The target is a bacterial FeoC domain protein, a helix-turn-helix transcriptional regulator: MTPSAVRDYLRERGSAPLSDVALHFDAGEDAVRAVLDLWVAKGRVRALTDGAGCSKAGTCGCTCKAEEIFEWIGERRLAG

The starting design is a 90-residue minibinder: SPMLRRIFRQLLEIVRTLRRNGADERDVAAGDRLVRAAGPRRDGQRRAVRHLKRVANRAIAAAQRRGLEDPTAALTEADDDLVDIHYLLN

Predicted complex (target, then binder):
Amino acid sequence: MTPSAVRDYLRERGSAPLSDVALHFDAGEDAVRAVLDLWVAKGRVRALTDGAGCSKAGTCGCTCKAEEIFEWIGERRLAG
Amino acid sequence: SPMLRRIFRQLLEIVRTLRRNGADERDVAAGDRLVRAAGPRRDGQRRAVRHLKRVANRAIAAAQRRGLEDPTAALTEADDDLVDIHYLLN
Repeated sequence: MTPSAVRDYLRERGSAPLSDVALHFDAGEDAVRAVLDLWVAKGRVRALTDGAGCSKAGTCGCTCKAEEIFEWIGERRLAG
Repeated sequence: SPMLRRIFRQLLEIVRTLRRNGADERDVAAGDRLVRAAGPRRDGQRRAVRHLKRVANRAIAAAQRRGLEDPTAALTEADDDLVDIHYLLN
């Protein structure tokens, strides 16, 4: 797993939960978060926290944790 | 180490990309010297990466001010490659 591979994955997907990225790369969430934080610091990705609780349809029990979601934002600039 | 030899070749290619896309030639030449002096050695490569990241950032800012989209994209890709190399060296 390299930062570029994670960048390319997220760029193609648009956004993904941290757990999905970790599963895709067969890597620990802390390691994946460290890599994603590099891209957040460079302004290419933004970190979003999906609301605490059961944000997905069909999720049972209020033991759901807030999901860390990372979104590709690139360096798109809008003409004024 | 096969990894460090691969990084050496990658750093040489990044120097070429920076030169081709309008980075300051004195900065590029200094970077080229650092890369070649380091060869496949981790500590020297770390120094070269720190220098080349500064060169890339300056070149990106200059290309953006001039509205040069293709050079900006190529320089950004080179800077992203330096992120990978930094990760591998640390």

The site combines a nonpolar patch (P3, V35, L38, W39) with polar S4 and positively charged R7, K42 and R44. The binder meets it with helix 4, setting V83 and Y87 against the patch. Binder D79 forms a salt bridge with target K42, D80 bridges to target R7 and R44, and D84 hydrogen-bonds to target S4.

All structures and binding outcomes here are computed predictions, not measurements. Each trial mutates the best binder so far, called the reference, and only improvements carry forward.

## Trial 1

Should the combination T76->P, D80->E, D81->Q and V83->T be avoided?

Yes, predicted binding drops. The variant has no reliable placement on the target. Proline may disturb helix 4, and threonine makes the contact with the target's patch more polar, but neither effect is isolated.

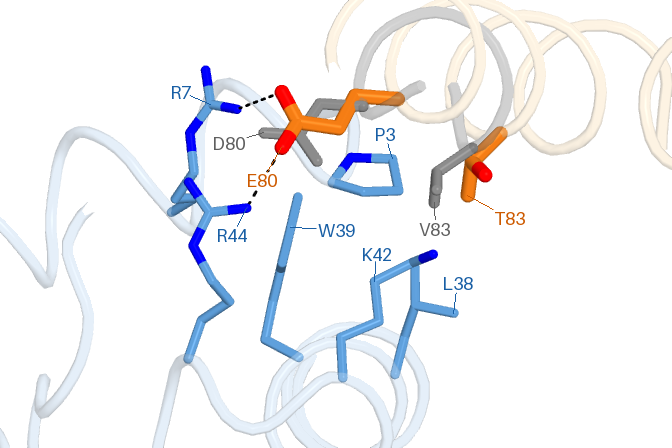
D80->E and V83->T (old side chains gray, new orange) near target P3, R7, W39 and R44 (blue). Throughout, dashed lines are the polar contacts of just the one model drawn; a bond that most other predictions lack is treated as absent in the text.

## Trial 2

Does the Y87->W variant retain less affinity than the reference?

No, it is predicted to hold more, and becomes the reference. Tyrosine rests against target P3 and V35, while tryptophan here rests against P3 alone. The larger ring may bury more surface, though the contacts do not explain the gain.

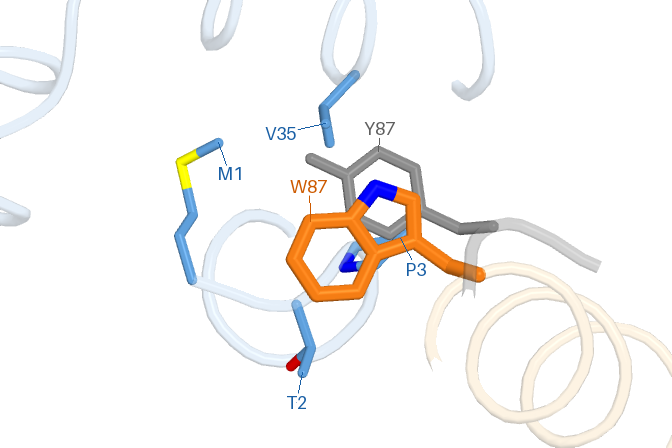
Y87->W beside target M1, T2, P3 and V35.

## Trial 3

Do N57->E and H86->G leave binding intact?

Yes, and predicted binding improves, so both are kept. On helix 3, N57 has no lasting target contact, whereas E57 forms a salt bridge with target K42. Position 86 engages the target in neither form, making the new charge pair the likelier, though unproven, cause.

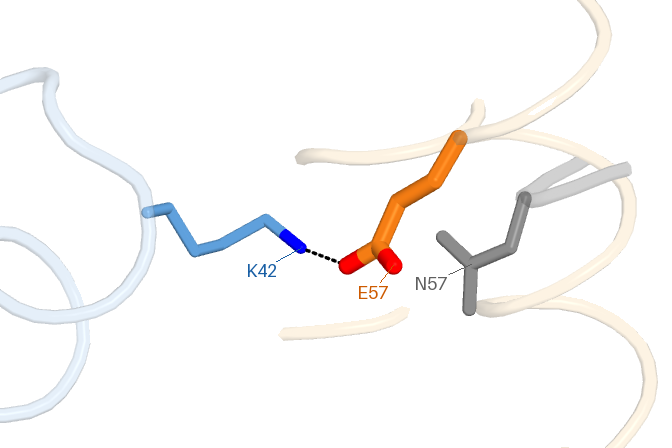
N57->E beside target K42.

## Trial 4

How would you describe the impact of E57->V, D80->E, D84->E and W87->Y on binding?

Strongly negative, most likely. No dependable complex emerges. Valine cannot keep the salt bridge to target K42, and the longer glutamates may misplace their charges around target S4, R7 and R44.

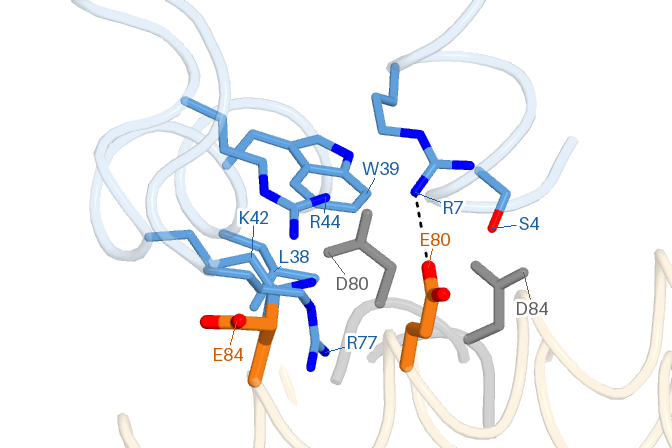
D80->E and D84->E near target S4, R7, W39 and R44.

## Trial 5

Should R26->S, Q45->L, P71->R and W87->H be avoided as a set?

Yes, modelled binding weakens. In the current reference, W87 lies against target P3, V35 and L38, but the smaller, more polar histidine reaches only P3. The other mutated positions have no lasting target contact before or after, so lost packing is a plausible cause.

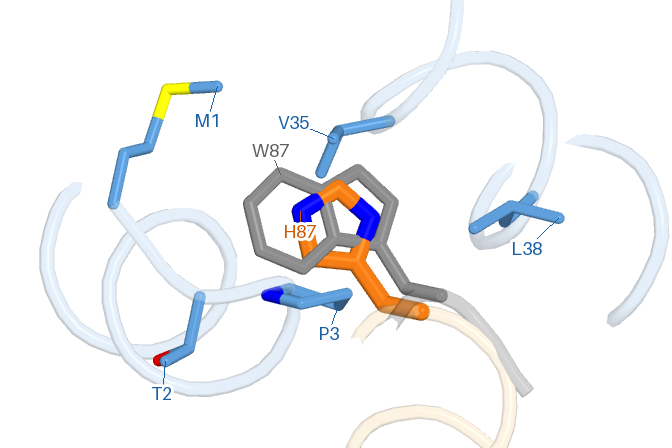
W87->H beside target P3, V35 and L38.

## Trial 6

Does the W87->L variant retain less affinity than the reference?

Yes, it is predicted to retain far less. With leucine replacing the ring that covers target P3, V35 and L38, the binder has no convincing placement. This single mutation suggests that being nonpolar is not enough here, and that a broad aromatic face matters.

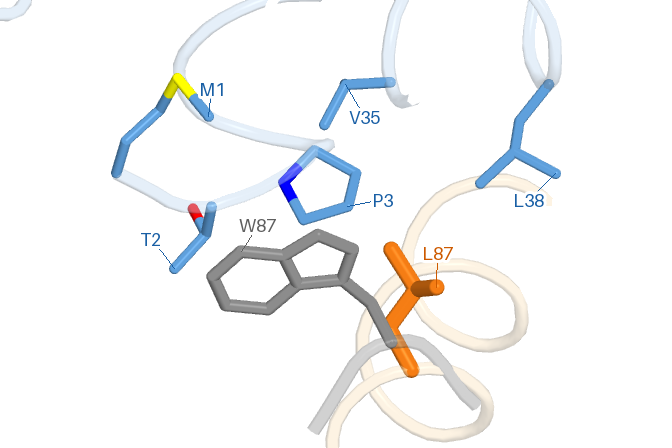
W87->L beside target P3, V35 and L38.

## Trial 7

Do D79->I, D80->N and D84->A leave binding intact?

No, they severely impair predicted binding, and the bound arrangement becomes uncertain. The aspartates supply salt bridges to target K42, R7 and R44 and hydrogen bonds to target S4. Removing these charges together probably spoils the match to a positive surface.

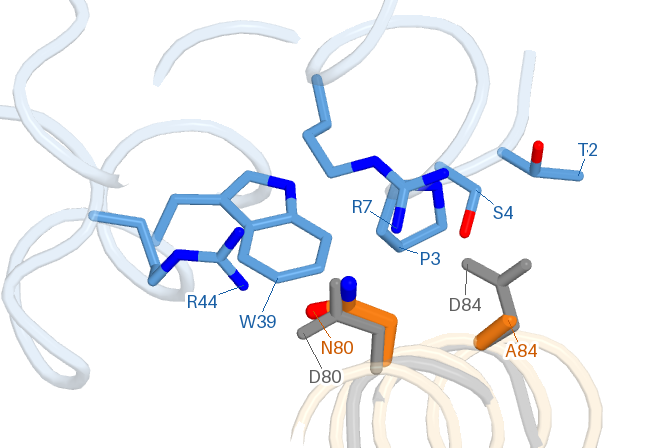
D80->N and D84->A, laid onto the earlier design's pose, near target S4, R7, W39 and R44.

## Trial 8

What impact do D79->W, V83->N and D84->N have on binding?

A large negative one is predicted, with no trustworthy bound structure. Tryptophan cannot form the salt bridge to target K42, and N83 brings a polar amide where valine meets target P3, L38 and W39. N84 can still hydrogen-bond in principle, but any of the three could contribute.

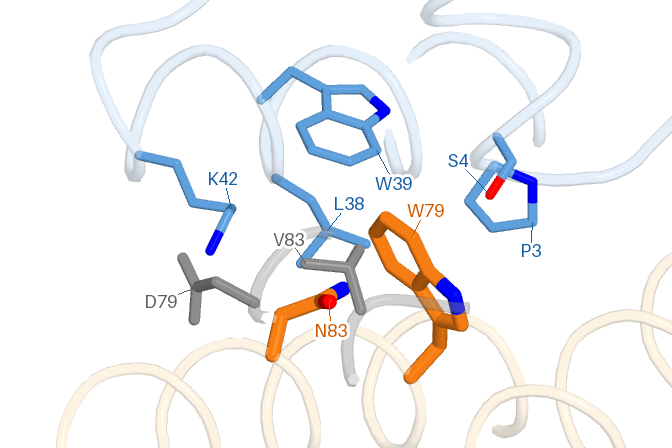
V83->N and D79->W near target P3, L38, W39 and K42.

## Trial 9

Should a design avoid combining E57->D, T76->W and V83->K?

Yes, expected binding falls sharply, and the binder finds no clear seat. Lysine probably fits poorly in valine's nonpolar niche, especially beside positive target K42. The shorter D57 may also struggle to reach that target lysine, while W76 adds bulk near target R44.

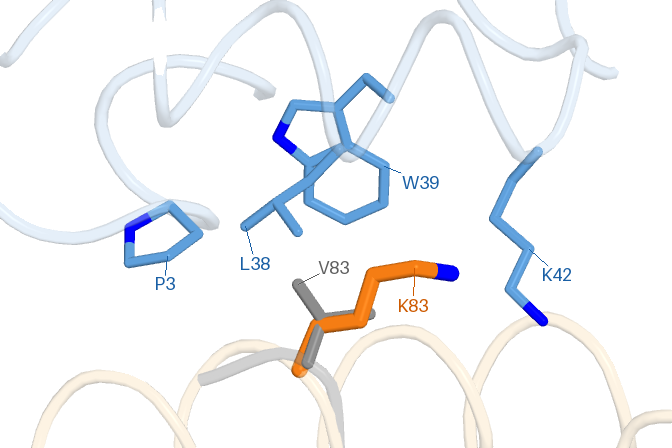
V83->K among target P3, L38, W39 and K42.

## Trial 10

Does the variant with D80->F, D84->Y and W87->V retain less affinity than the reference?

Yes, far less by prediction. Its placement is unresolved, so only the old contacts offer clues. Uncharged rings replace the acids facing target R7, R44 and S4, while valine likely covers less of the patch than tryptophan.

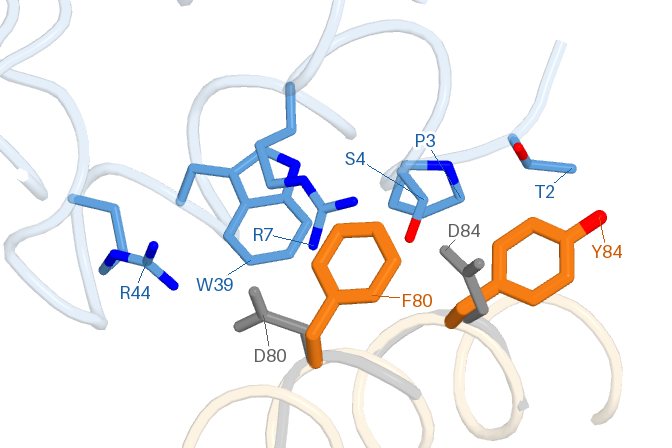
D84->Y and D80->F, laid onto the earlier design's pose, near target S4, R7, W39 and R44.

## Trial 11

Is binding left intact by T76->H, D79->Q, D84->F and W87->V?

No, computed binding suffers greatly, and no reliable complex forms. Q79 lacks the charge that pairs with target K42, the F84 side chain cannot hydrogen-bond to target S4, and V87 has no ring. Their individual costs cannot be separated.

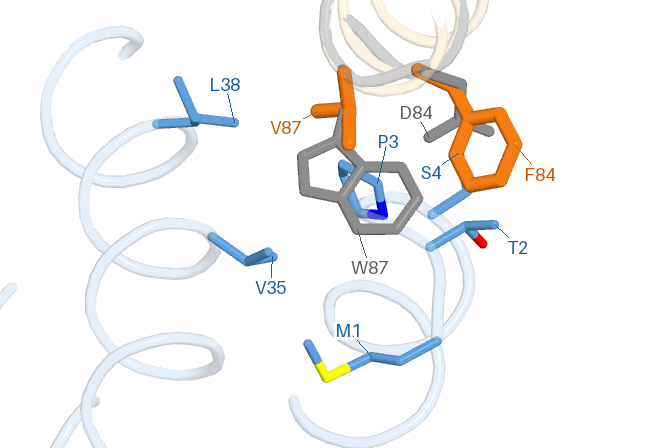
D84->F and W87->V, laid onto the earlier design's pose, near target P3, S4, V35 and L38.

## Trial 12

How would you describe the impact of A37->E, K53->S and W87->Y?

Positive for binding, most likely, and all three enter the reference. S53 gains a hydrogen bond to target K42, and removing the binder's lysine may ease repulsion there. Y87 keeps target P3 and V35 but loses L38, while position 37 stays out of contact. This does not show that tyrosine itself beats tryptophan.

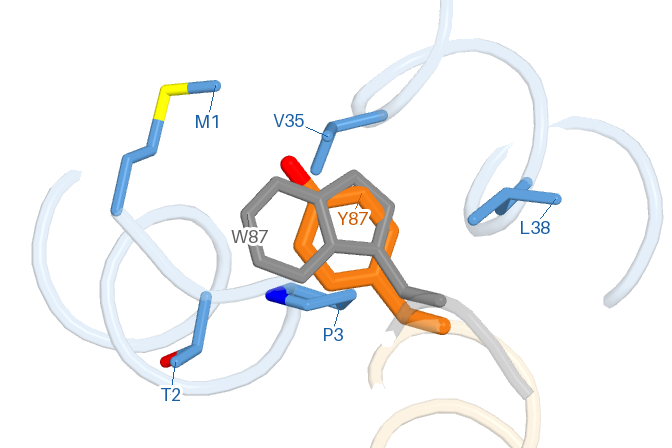
W87->Y beside target P3, V35 and L38.

## Trial 13

Should the set H51->Y, L68->D, E69->P and L88->M be avoided?

No, it boosts predicted binding, and all four carry forward. None of these positions holds a target contact before or after, yet binder D79 gains a salt bridge to target R44. The effect may be indirect, perhaps through D68 and P69 shaping the start of helix 4.

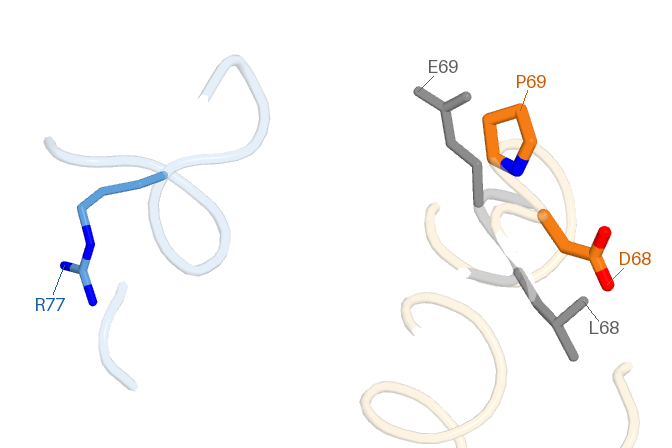
E69->P and L68->D with target R77.

## Trial 14

Does the variant with S53->G, E57->Q, T76->V and D79->Q hold less affinity than the reference?

Yes, its predicted affinity is much lower. Target K42 loses its hydrogen bond from S53 and its salt bridges from E57 and D79. Q79 offers only a hydrogen bond to target R44, which position 76 still just grazes. Dismantling this polar network probably explains the loss.

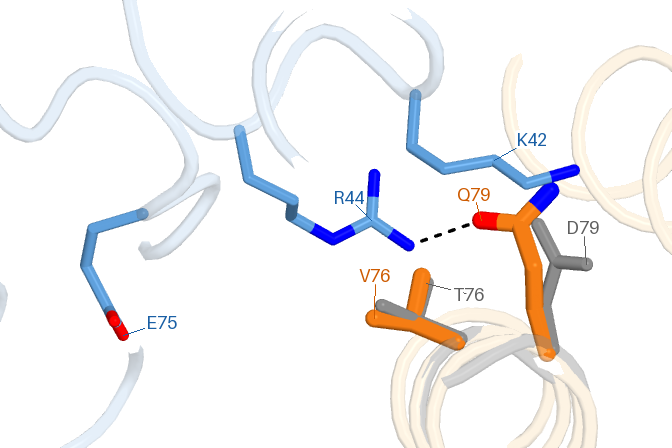
D79->Q and T76->V near target K42, R44 and E75.

## Trial 15

Do S53->E and V83->I leave binding intact?

No, they impair it in the model. Despite its charge, E53 only brushes target K42, losing serine's hydrogen bond. I83 keeps valine's partners, but binder D79 stops packing against target K42 and trades its bridge to target R44 for one to target R77. The larger side chains may nudge the interface out of alignment.

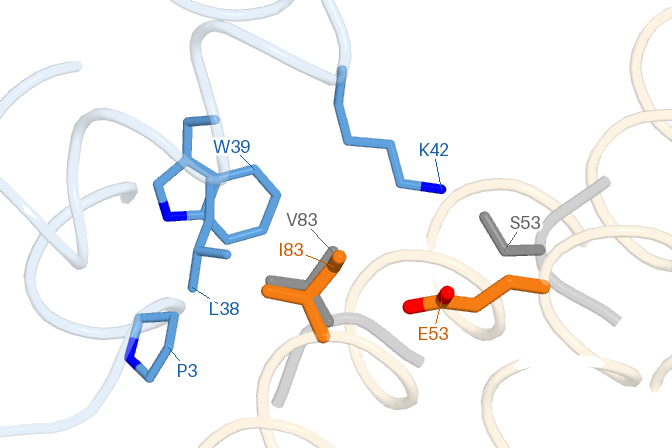
V83->I and S53->E near target P3, L38, W39 and K42.

## Trial 16

How do S53->V, D80->G and V83->T affect binding?

Very negatively, most likely. V53 loses the hydrogen bond to target K42, G80 loses the bridges to target R7 and R44, and T83 no longer meets target L38. New contacts, including binder E77 pairing with target R11, apparently fail to compensate, and E77 also sits near the like charge of target D8.

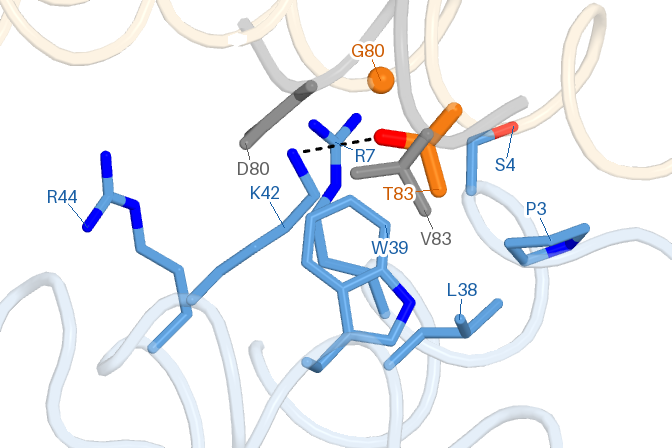
V83->T and D80->G near target R7, L38, W39 and R44.

## Trial 17

Should pairing E57->W with V83->Y be avoided?

Yes, predicted binding drops steeply, leaving no credible bound arrangement. Tryptophan removes a salt bridge to target K42, and tyrosine is probably too large for valine's place among target P3, L38, W39 and K42.

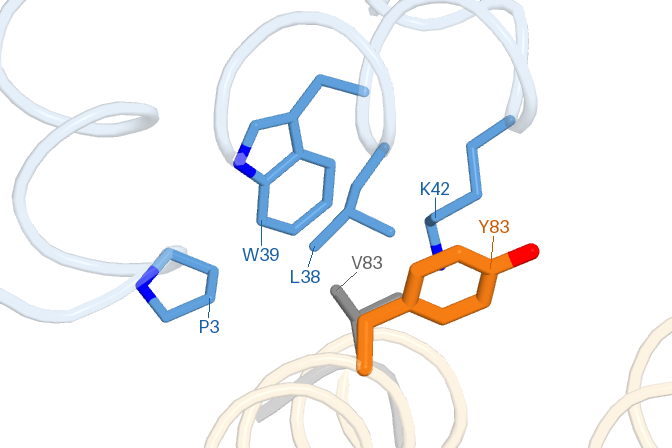
V83->Y among target P3, L38, W39 and K42.

## Trial 18

Does the D84->V variant retain less affinity than the reference?

Yes, it is expected to retain less. Valine gives up the hydrogen bonds to target S4 and leans on target W39 instead. Binder V83 loses target P3, and Y87 shifts from target V35 to L38. The hydrogen bonds thus seem to help position helix 4.

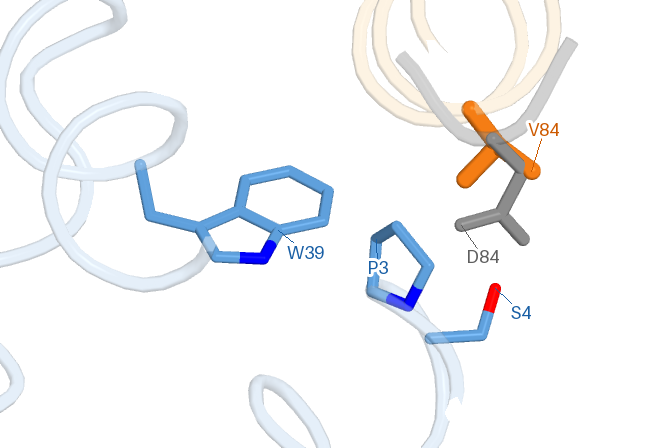
D84->V beside target P3, S4 and W39.

## Trial 19

Do S53->Y, Q64->M and D84->Q leave binding intact?

No, predicted binding is greatly impaired. Q84 still hydrogen-bonds to target S4, but Y53 replaces the hydrogen bond to target K42 with packing, and binder D79 loses its bridge to target R44. Position 64 only skims the target's tail in either form. The lost polar contacts and charge may share responsibility.

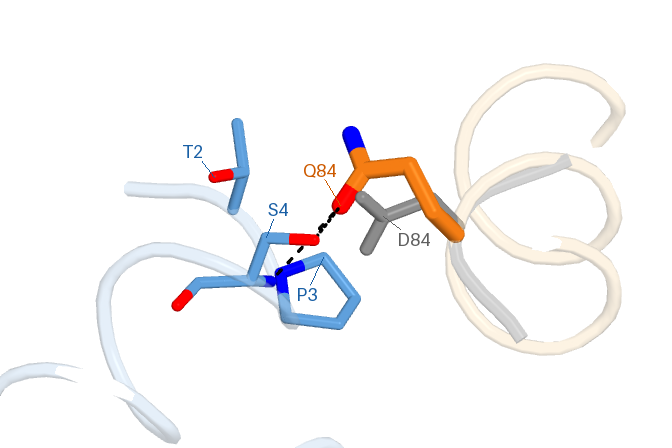
D84->Q beside target T2, P3 and S4.

## What this target wants

The best design comes from trial 13 and is predicted to bind far better than the start: SPMLRRIFRQLLEIVRTLRRNGADERDVAAGDRLVREAGPRRDGQRRAVRYLSRVAERAIAAAQRRGDPDPTAALTEADDDLVDIGYMLN

It carries A37->E, H51->Y, K53->S, N57->E, L68->D, E69->P, H86->G and L88->M, with position 87 back at tyrosine.

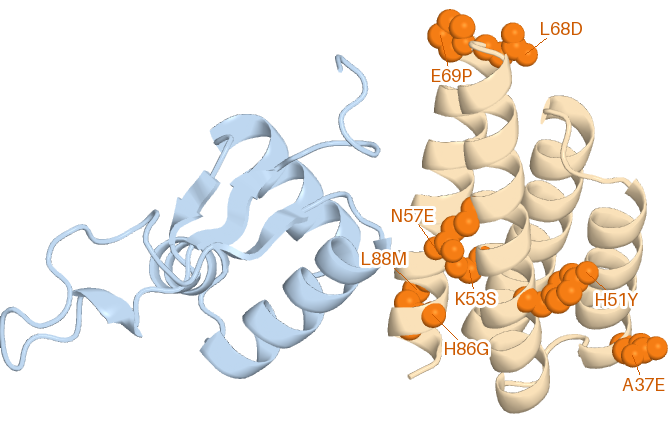
The final complex, with the target pale blue, the binder pale orange and side chains that differ from the start as orange spheres.

The predictions favor a compact nonpolar center on helix 4, with valine at 83 and a large aromatic ring at 87 covering the target's patch. Tyrosine and tryptophan both serve at 87, whereas leucine costs heavily. Every variant with a larger, polar or charged residue at 83 fares worse, although each also carries other mutations.

Around that center, they favor acids and precise hydrogen bonds: D80 for target R7 and R44, D79 for target K42 and R44, and D84 for the side chain and backbone of target S4. From helix 3, small polar S53 and acidic E57 complete the network around target K42. Much of this evidence comes from combined mutations, but it argues against neutralizing these acids, crowding position 83 or giving up the large ring at 87.